# A nanobody against a bacterial alpha-L-rhamnosidase N-terminal domain-containing protein

We started with a nanobody of 120 residues that met its target with all three CDR loops, across a surface made largely of strands. The target was a bacterial alpha-L-rhamnosidase N-terminal domain-containing protein, possibly just one domain of it. The structures and binding effects we will discuss all came from a prediction model, so they are plausible guesses and were never measured.

Target sequence: MGDGPDARPTHRIELTLHRPRYALYWGIRPTLVIGERGQPAQWGVGTWQVAAEENVTVGAYLFNRVWRFGQADVALEPQHAPALAYRAPALPFLRGRIRASAPG

Starting nanobody: QVQLQESGGGLVQPGGSLRLSCAASGSIRLINRMGWYRQAPGKQREQVATINFAGRTKYADSVKGRFTISRDNAKNTVYLQMNSLKPEDTAVYYCNAIVYTANYENVESWGQGTQVTVSS

Predicted structure:
Amino acid sequence: MGDGPDARPTHRIELTLHRPRYALYWGIRPTLVIGERGQPAQWGVGTWQVAAEENVTVGAYLFNRVWRFGQADVALEPQHAPALAYRAPALPFLRGRIRASAPG
Amino acid sequence: QVQLQESGGGLVQPGGSLRLSCAASGSIRLINRMGWYRQAPGKQREQVATINFAGRTKYADSVKGRFTISRDNAKNTVYLQMNSLKPEDTAVYYCNAIVYTANYENVESWGQGTQVTVSS
């Protein structure tokens, strides 16, 4: 049920969450953090709405029930809508990586 | 529910130092961002310093070089080291956190505030 005449400018970004082929951990789904808000995510390609007219951070991390690892974030400037790729580490004590790539 | 417990405020002379602490407890899956805001009498609340889940920090221009935010690993606690304090730093300092809860909800939580007074 849509009701909002109020719309803050947003644009969509594509984010691919890559699990390493030979990970030394099992059964962990990534958590996505966009604009300081967490949400569950799935490995693979997704699209997300982010604020278009302000700086926003996009990041992810993993949790193995004991500690957090694979943290990475990137800052997006206003009106920048890149395709992003997050790559989780193979080892559960390393950081992840997140890079912009060409849309498409 | 998420609770924030602050400590470390007080009265200090100009040029002095204080260290604030804030510990988060409750229904926490992850703290997405945590930090400090302040409000002086008759002024609007302003951000002082924040640190996010990946370690990225942000500081107000008026405190850069004098204040340092840090986080204790796995304790859900942040610290604000305040050096070279000035009378204009006098304010109530509030801990603030944006928390991803165990129920998969994003909530913003605030501490009760701790007074920092810098005066002769």
């Amino acid at each position: 049920m849509g009701d909002g005449p109020d719309a803050r400018p947003t644009h969509r970004i594509e984010l691919t969450l890559h699990r390493p082929r030979y990970a030394l951990y099992w059964g962990i789904r990534p958590t996505l953090v966009i604009g300081e808000r967490g949400q569950p995510a799935q490995w693979g390609v997704g699209t997300w709405q982010v604020a278009a007219e302000e700086n926003v951070t996009v990041g992810a991390y993993l949790f193995n029930r004991v500690w957090r690892f694979g943290q990475a974030d990137v800052a997006l400037e206003p009106q920048h809508a890149p395709a992003l790729a997050y790559r989780a580490p193979a080892l559960p004590f390393l950081r992840g990586r997140i890079r912009a790539s060409a849309p498409g | 529910q998420v609770q924030l417990q602050e400590s470390g405020g007080g009265l200090v002379q100009p040029g002095g130092s204080l260290r604030l602490s804030c510990a988060a407890s409750g229904s926490i899956r992850l703290i997405n961002r945590m930090g400090w805001y302040r409000q002086a009498p008759g002024k609007q609340r302003e951000q002082v310093a924040t640190i996010n889940f990946a370690g990225r920090t942000k500081y107000a221009d008026s405190v850069k070089g004098r204040f340092t935010i840090s986080r204790d690993n796995a304790k859900n606690t942040v610290y604000l080291q305040m050096n070279s304090l000035k009378p204009e730093d006098t304010a109530v300092y509030y801990c603030n956190a944006i928390v991803y809860t165990a129920n998969y909800e994003n909530v913003e939580s605030w501490g009760q505030g701790t007074q920092v007074t810098v005066s002769s």

Residues are numbered sequentially along each chain, with no antibody numbering scheme.

In CDR1, the binder's R29 made a backbone hydrogen bond to target R68, and L30 lay against target Y61 and R68. Binder N32 and R33 both engaged target E36, the arginine through a salt bridge. In CDR2, F53 spread across the target from V33 to D73, while N52, A54 and R56 gathered around that same aspartate. In CDR3, I98, Y100 and N106 covered target T31 and the stretch from E36 to Q39.

Each mutant was built on the running best and compared with it. Mutations always refer to the binder.

## The face around target V33 and Y61

In the L30->Y, F53->K and I98->Y variant, the predicted bond with the target was far weaker than in the running best, our starting design. The model could not place this mutant reliably, so we had only the old contacts to reason from. F53 had covered target V33, G59, A60, Y61, Q71 and D73, and a charged, flexible lysine is a poor substitute for a ring on such a surface. The tyrosines also added bulk, one by target Y61 and R68, the other by E36. Any of the three could have been responsible.

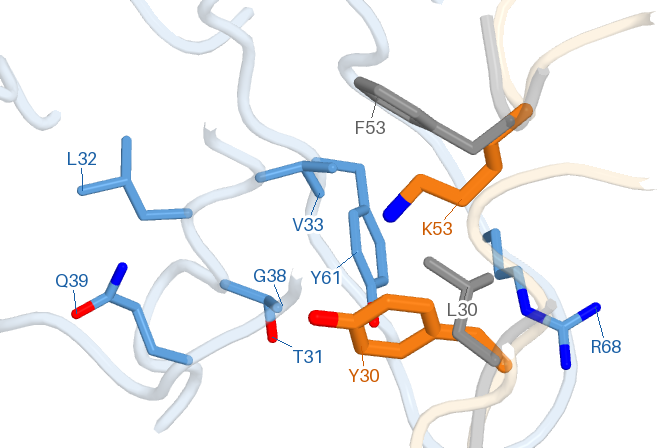
F53->K and L30->Y laid onto the earlier pose near target T31, V33, Y61 and R68, with old side chains in gray, new ones in orange and target residues in blue. These views use one predicted model apiece and draw its polar contacts as dashes; only those that persist from model to model count as bonds in the text.

Next came mutant N32->L, and computed binding was roughly preserved. The asparagine had touched target V33 and E36 and hydrogen-bonded to the E36 backbone. Leucine gave up that bond and rested on V33 and R37, while binder F53 lost touch with target Y61. Nonpolar contact apparently made up for what was lost, but with no gain we stayed with the starting design.

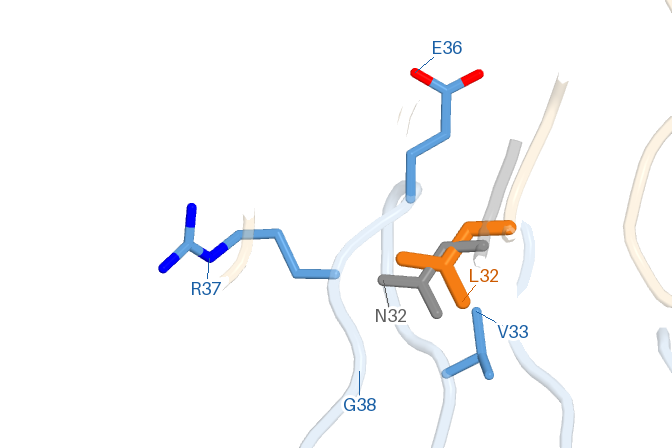
N32->L beside target V33, E36, R37 and G38.

What F53->W did, basically, was reduce predicted binding, and by a lot. No dependable pose emerged. Tryptophan is still aromatic, so aromatic character alone was not enough. The patch over target G59 and A60, bordered by V33, Y61 and Q71, probably fitted a phenyl ring and could not take the larger indole.

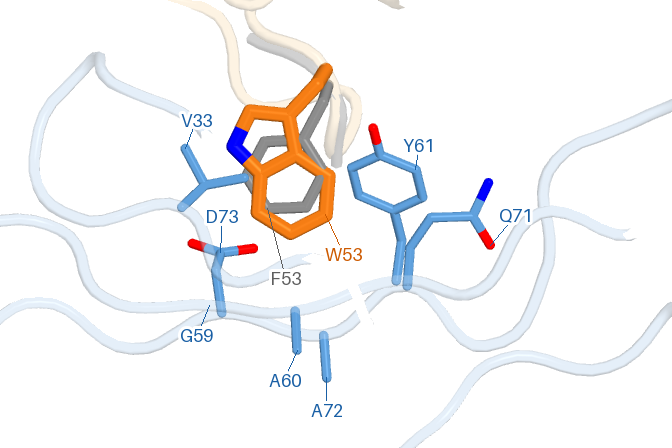
F53->W among target V33, G59, A60, Y61, Q71 and D73.

## The charged residues: target D73 and E36

With R29->V and R56->H, the binder appeared to bind the target less tightly in the model. Valine found target F63, but the backbone hydrogen bond to R68 disappeared, and binder N32 came away from target V33. In CDR2, the salt bridge from R56 to target D73 became a hydrogen bond from histidine. Being shorter and mostly neutral, histidine may be a poorer partner for a carboxylate, though we could not separate that from the CDR1 change.

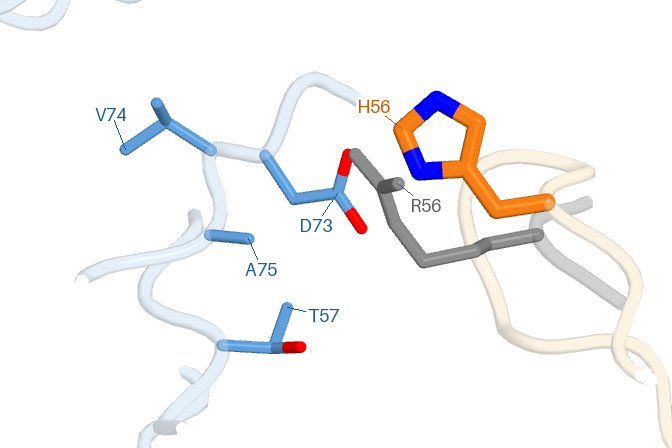
R56->H near target T57, D73, V74 and A75.

There was reason to expect that N32->R with Y100->A made binding much weaker. This mutant had no convincing position on the target. Alanine removed the ring that had lain across target T31, G38 and Q39. Arginine at 32 could in principle pair with target E36, but it also brought a long, positive side chain into the neighborhood of target R37. Either change, or both, might explain the loss.

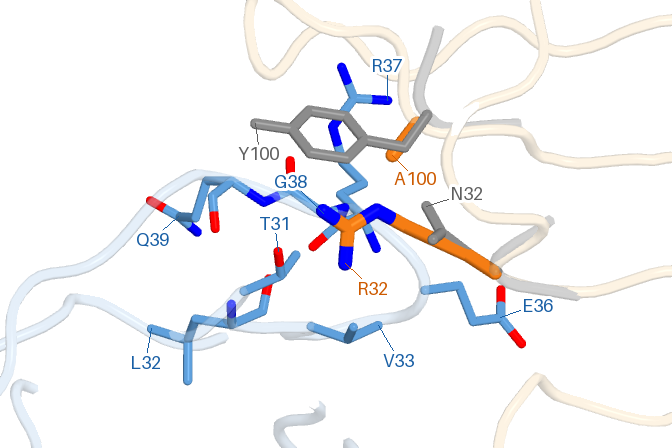
N32->R and Y100->A laid onto the earlier pose, with target T31, V33 and E36 through Q39.

In the I98->D variant, the computed bond was far weaker than in the running best, and the pose was again uncertain. Isoleucine had leaned on target E36, so the mutation put one carboxylate where it would face another. Repulsion is the natural inference, perhaps along with the loss of nonpolar contact. Through all of this, the starting design remained the running best.

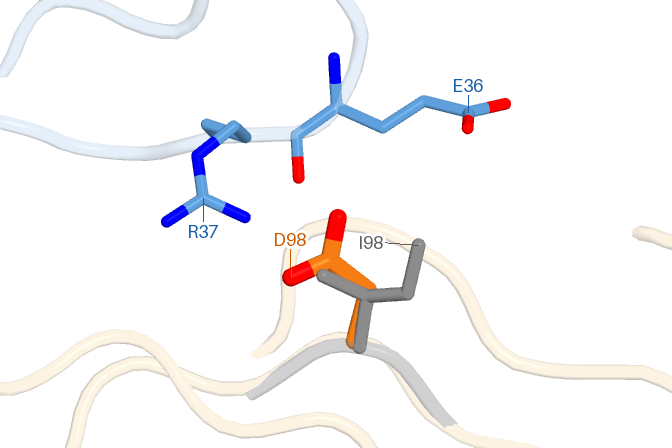
I98->D laid onto the earlier pose beside target E36 and R37.

## Target F63 and the stretch around R37

For mutant R29->E with A102->F, predicted binding was enhanced. Glutamate kept the backbone hydrogen bond to target R68, added a hydrogen bond to Y61, and lay along both Y61 and F63. In CDR3, A102 had made no lasting contact, whereas phenylalanine reached target F63. The two loops now converged on that aromatic residue. Both mutations made sensible contacts, and neither was tested alone, so the credit went to the pair. This became the running best.

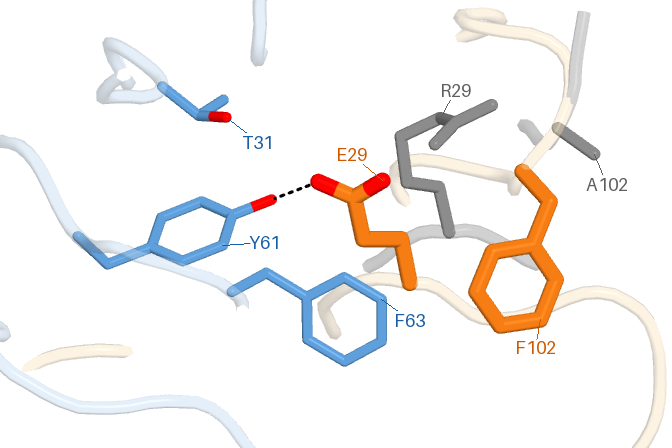
R29->E and A102->F with target T31, Y61 and F63.

What N32->L, I98->R and Y104->G did together was boost computed binding. Leucine again traded the E36 backbone hydrogen bond for contact with target V33 and R37. Arginine at 98 stayed against target E36 and hydrogen-bonded to its backbone, although it came close to the like charge of R37. Position 104 made no consistent contact before or after.

Since N32->L had been about neutral earlier, it is tempting to credit the arginine, which suits an acidic neighbor better than aspartate does. But the background had changed, and glycine could have altered the shape of CDR3. We carried all three forward.

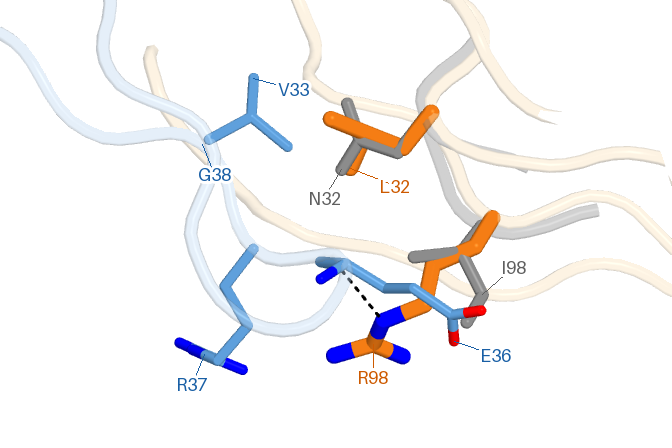
N32->L and I98->R facing target V33, E36, R37 and G38.

With L30->Y and L32->S, the binder appeared to bind far less tightly, and the prediction settled on no clear pose. These leucines had been CDR1's nonpolar footing, L30 on target Y61 and R68, and L32 on V33 and R37. Tyrosine may have crowded the first site, and serine may have left the second underfilled. Y30 had now appeared in two poorly ranked mutants, but always in company.

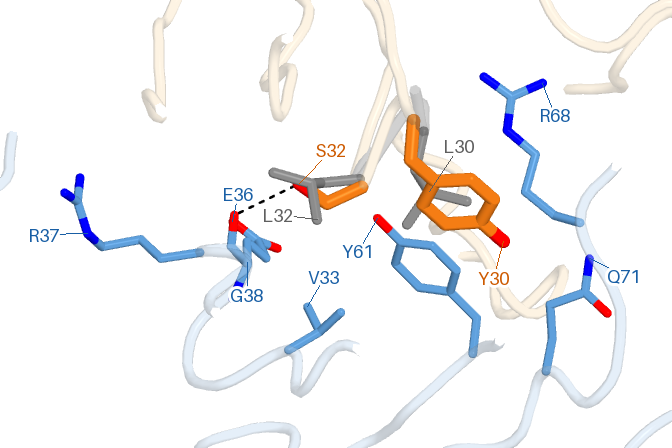
L30->Y and L32->S with target V33, E36, R37, Y61 and R68.

## Around target D73 and R95, and neighboring contacts

There was reason to expect much weaker binding from A54->E with R56->S. The model offered no trustworthy complex. A54 had sat against target A72 and D73, with a backbone hydrogen bond to R95. Glutamate brought bulk and negative charge next to D73, just as serine removed the salt bridge to it. Plausibly, attraction at this spot had turned into repulsion.

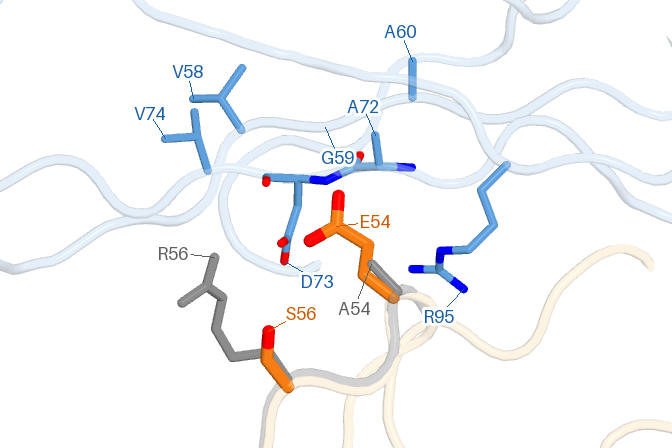
A54->E and R56->S laid onto the earlier pose near target A72, D73, V74 and R95.

In the E29->D, L32->E and A54->Q variant, the modelled bond was far weaker than in the running best. With no reliable pose, we could only list the suspects. Aspartate shortened the side chain that had reached target Y61 and F63. Glutamate at 32 put a charge by target V33 and near the acidic E36. Glutamine enlarged the small residue beside target A72 and D73.

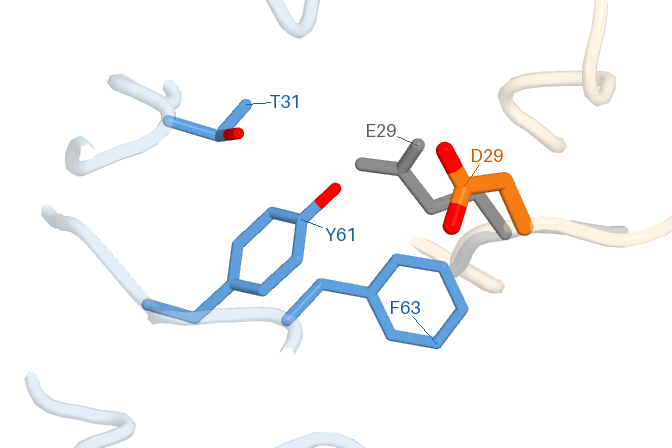
E29->D laid onto the earlier pose with target T31, Y61 and F63.

Then we had mutant A54->R alone, with predicted binding greatly diminished and no well-defined pose. Arginine might have paired with target D73, but it might equally have been repelled by target R95. Acidic, neutral and basic replacements had now all appeared in much weaker mutants, although only this one was isolated. All were larger than alanine, which suggests a shortage of room.

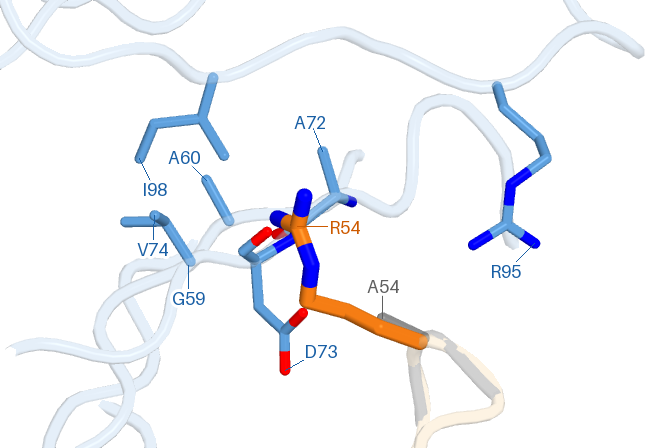
A54->R laid onto the earlier pose near target G59, A72, D73 and R95.

What R33->K, N52->W and N106->Y did was sharply reduce predicted binding, leaving the placement in doubt. Each loop had a polar anchor altered. R33 had formed the salt bridge to target E36, and lysine keeps the charge with different reach and geometry. N52 had hydrogen-bonded to target D73, and N106 to the G38 backbone while touching R37. Large rings may not have fitted those spots, but we could not apportion the blame.

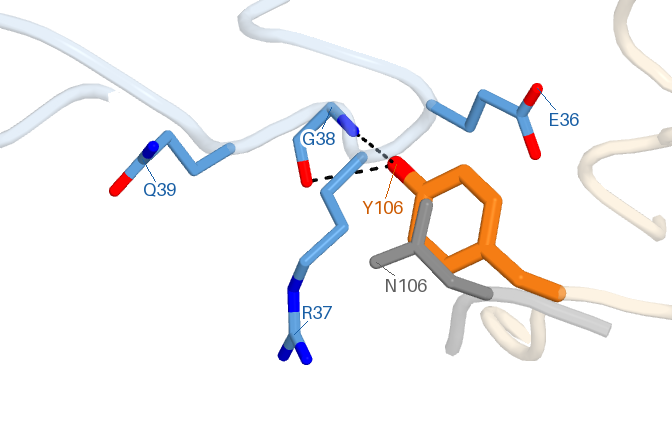
N106->Y beside target E36, R37, G38 and Q39.

## CDR1 along target Y61 and G38

With E29->D alone, the binder appeared to bind much less tightly in the model. Yet aspartate kept the hydrogen bonds to target Y61 and R68 and the contact with F63, losing only the packing against Y61. Elsewhere, binder I28 even gained a backbone hydrogen bond to target R68, and N106 gained contact with G38. Glutamate's extra methylene may have allowed a better fit, but the contacts hardly explained so large a drop.

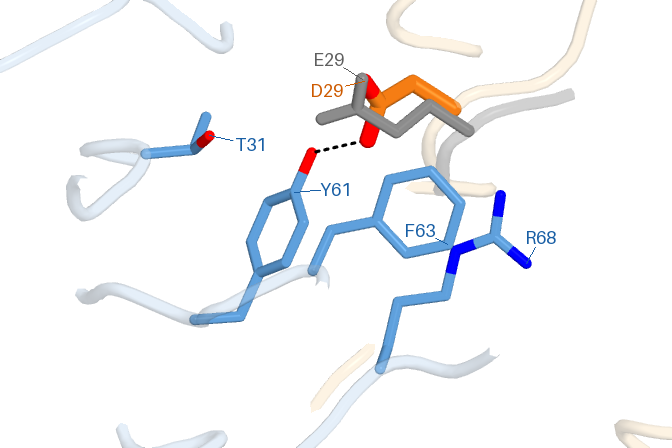
E29->D with target T31, Y61, F63 and R68.

There was reason to expect that L30->I made binding stronger. Isoleucine touched the same target residues as leucine, Y61 and R68, so the contacts did not explain the gain. Branching closer to the backbone might have steadied the loop or improved the fit. This became the running best.

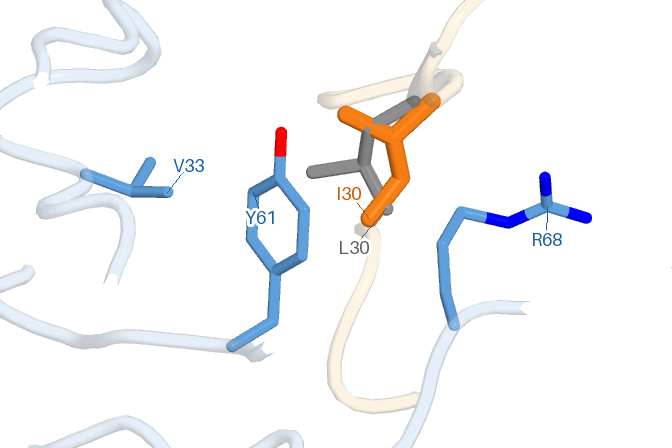
L30->I near target V33, Y61 and R68.

In the L32->Y, Y100->L and N106->S variant, the predicted bond was far weaker than in the running best. Tyrosine at 32 actually broadened its contacts, touching target V33 and E36 through G38 and hydrogen-bonding to the G38 backbone. But leucine at 100 no longer held on to target T31, G38 and Q39. Serine at 106 lost the G38 hydrogen bond and merely grazed E36. Binder E29 also let go of target Y61, while R98 moved clear of target R37. The local gains apparently could not pay for the wider losses.

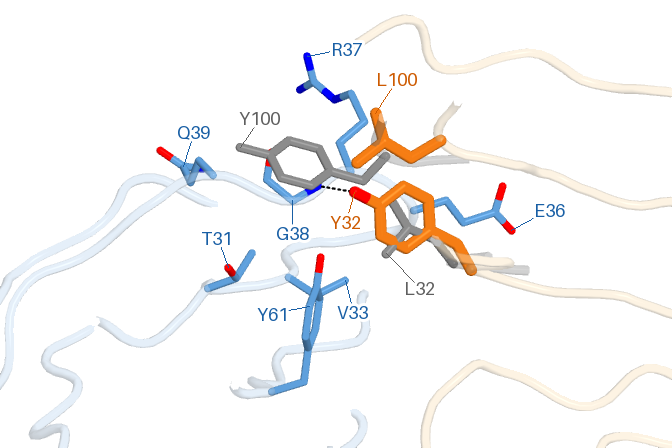
L32->Y and Y100->L with target T31, V33, E36 through Q39, and Y61.

## The whole interface

The best design overall was the L30->I mutant, carrying R29->E, L30->I, N32->L, I98->R, A102->F and Y104->G. It was predicted to bind far better than the start, with a confidently modelled interface.

Final nanobody: QVQLQESGGGLVQPGGSLRLSCAASGSIEIILRMGWYRQAPGKQREQVATINFAGRTKYADSVKGRFTISRDNAKNTVYLQMNSLKPEDTAVYYCNARVYTFNGENVESWGQGTQVTVSS

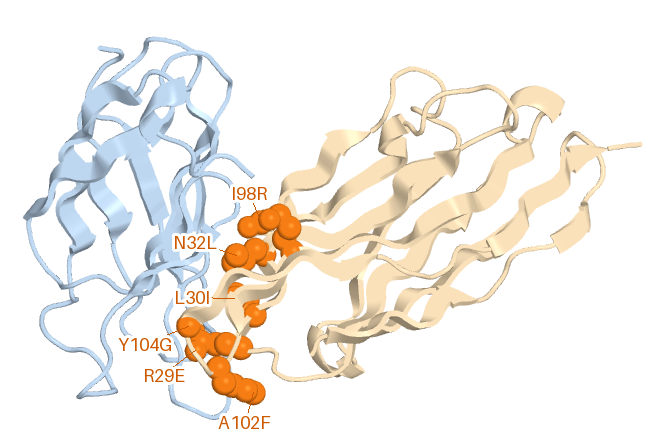
The whole final complex, with the target in pale blue, the binder in pale orange and the side chains that differ from the start as orange spheres.

Some like charges remained close, with binder R71 near target R95 and binder R98 near target R37. The R98 contacts with target E36 did not persist in this model, so its role stayed uncertain.

So what did this target want? On its V33, Y61 and F63 face, the predictions favored closely fitted side chains: phenylalanine at binder position 53, isoleucine at 30, and the full length of glutamate at 29, introduced alongside phenylalanine at 102. Position 32 accepted leucine or asparagine. Around target D73, they favored a small residue at 54, flanked by the hydrogen-bonding N52 and the positive R56. Along target E36 to Q39, the best design kept the R33 salt bridge, the Y100 ring and the N106 hydrogen bond, though none of these was tested alone.

The clearest things to avoid were tryptophan at 53, arginine at 54, aspartate at 29 and aspartate at 98, each of which greatly weakened predicted binding by itself. Tyrosine at 30, smaller residues at 100 and other large residues at 54 were suspect too, but only from combined mutations.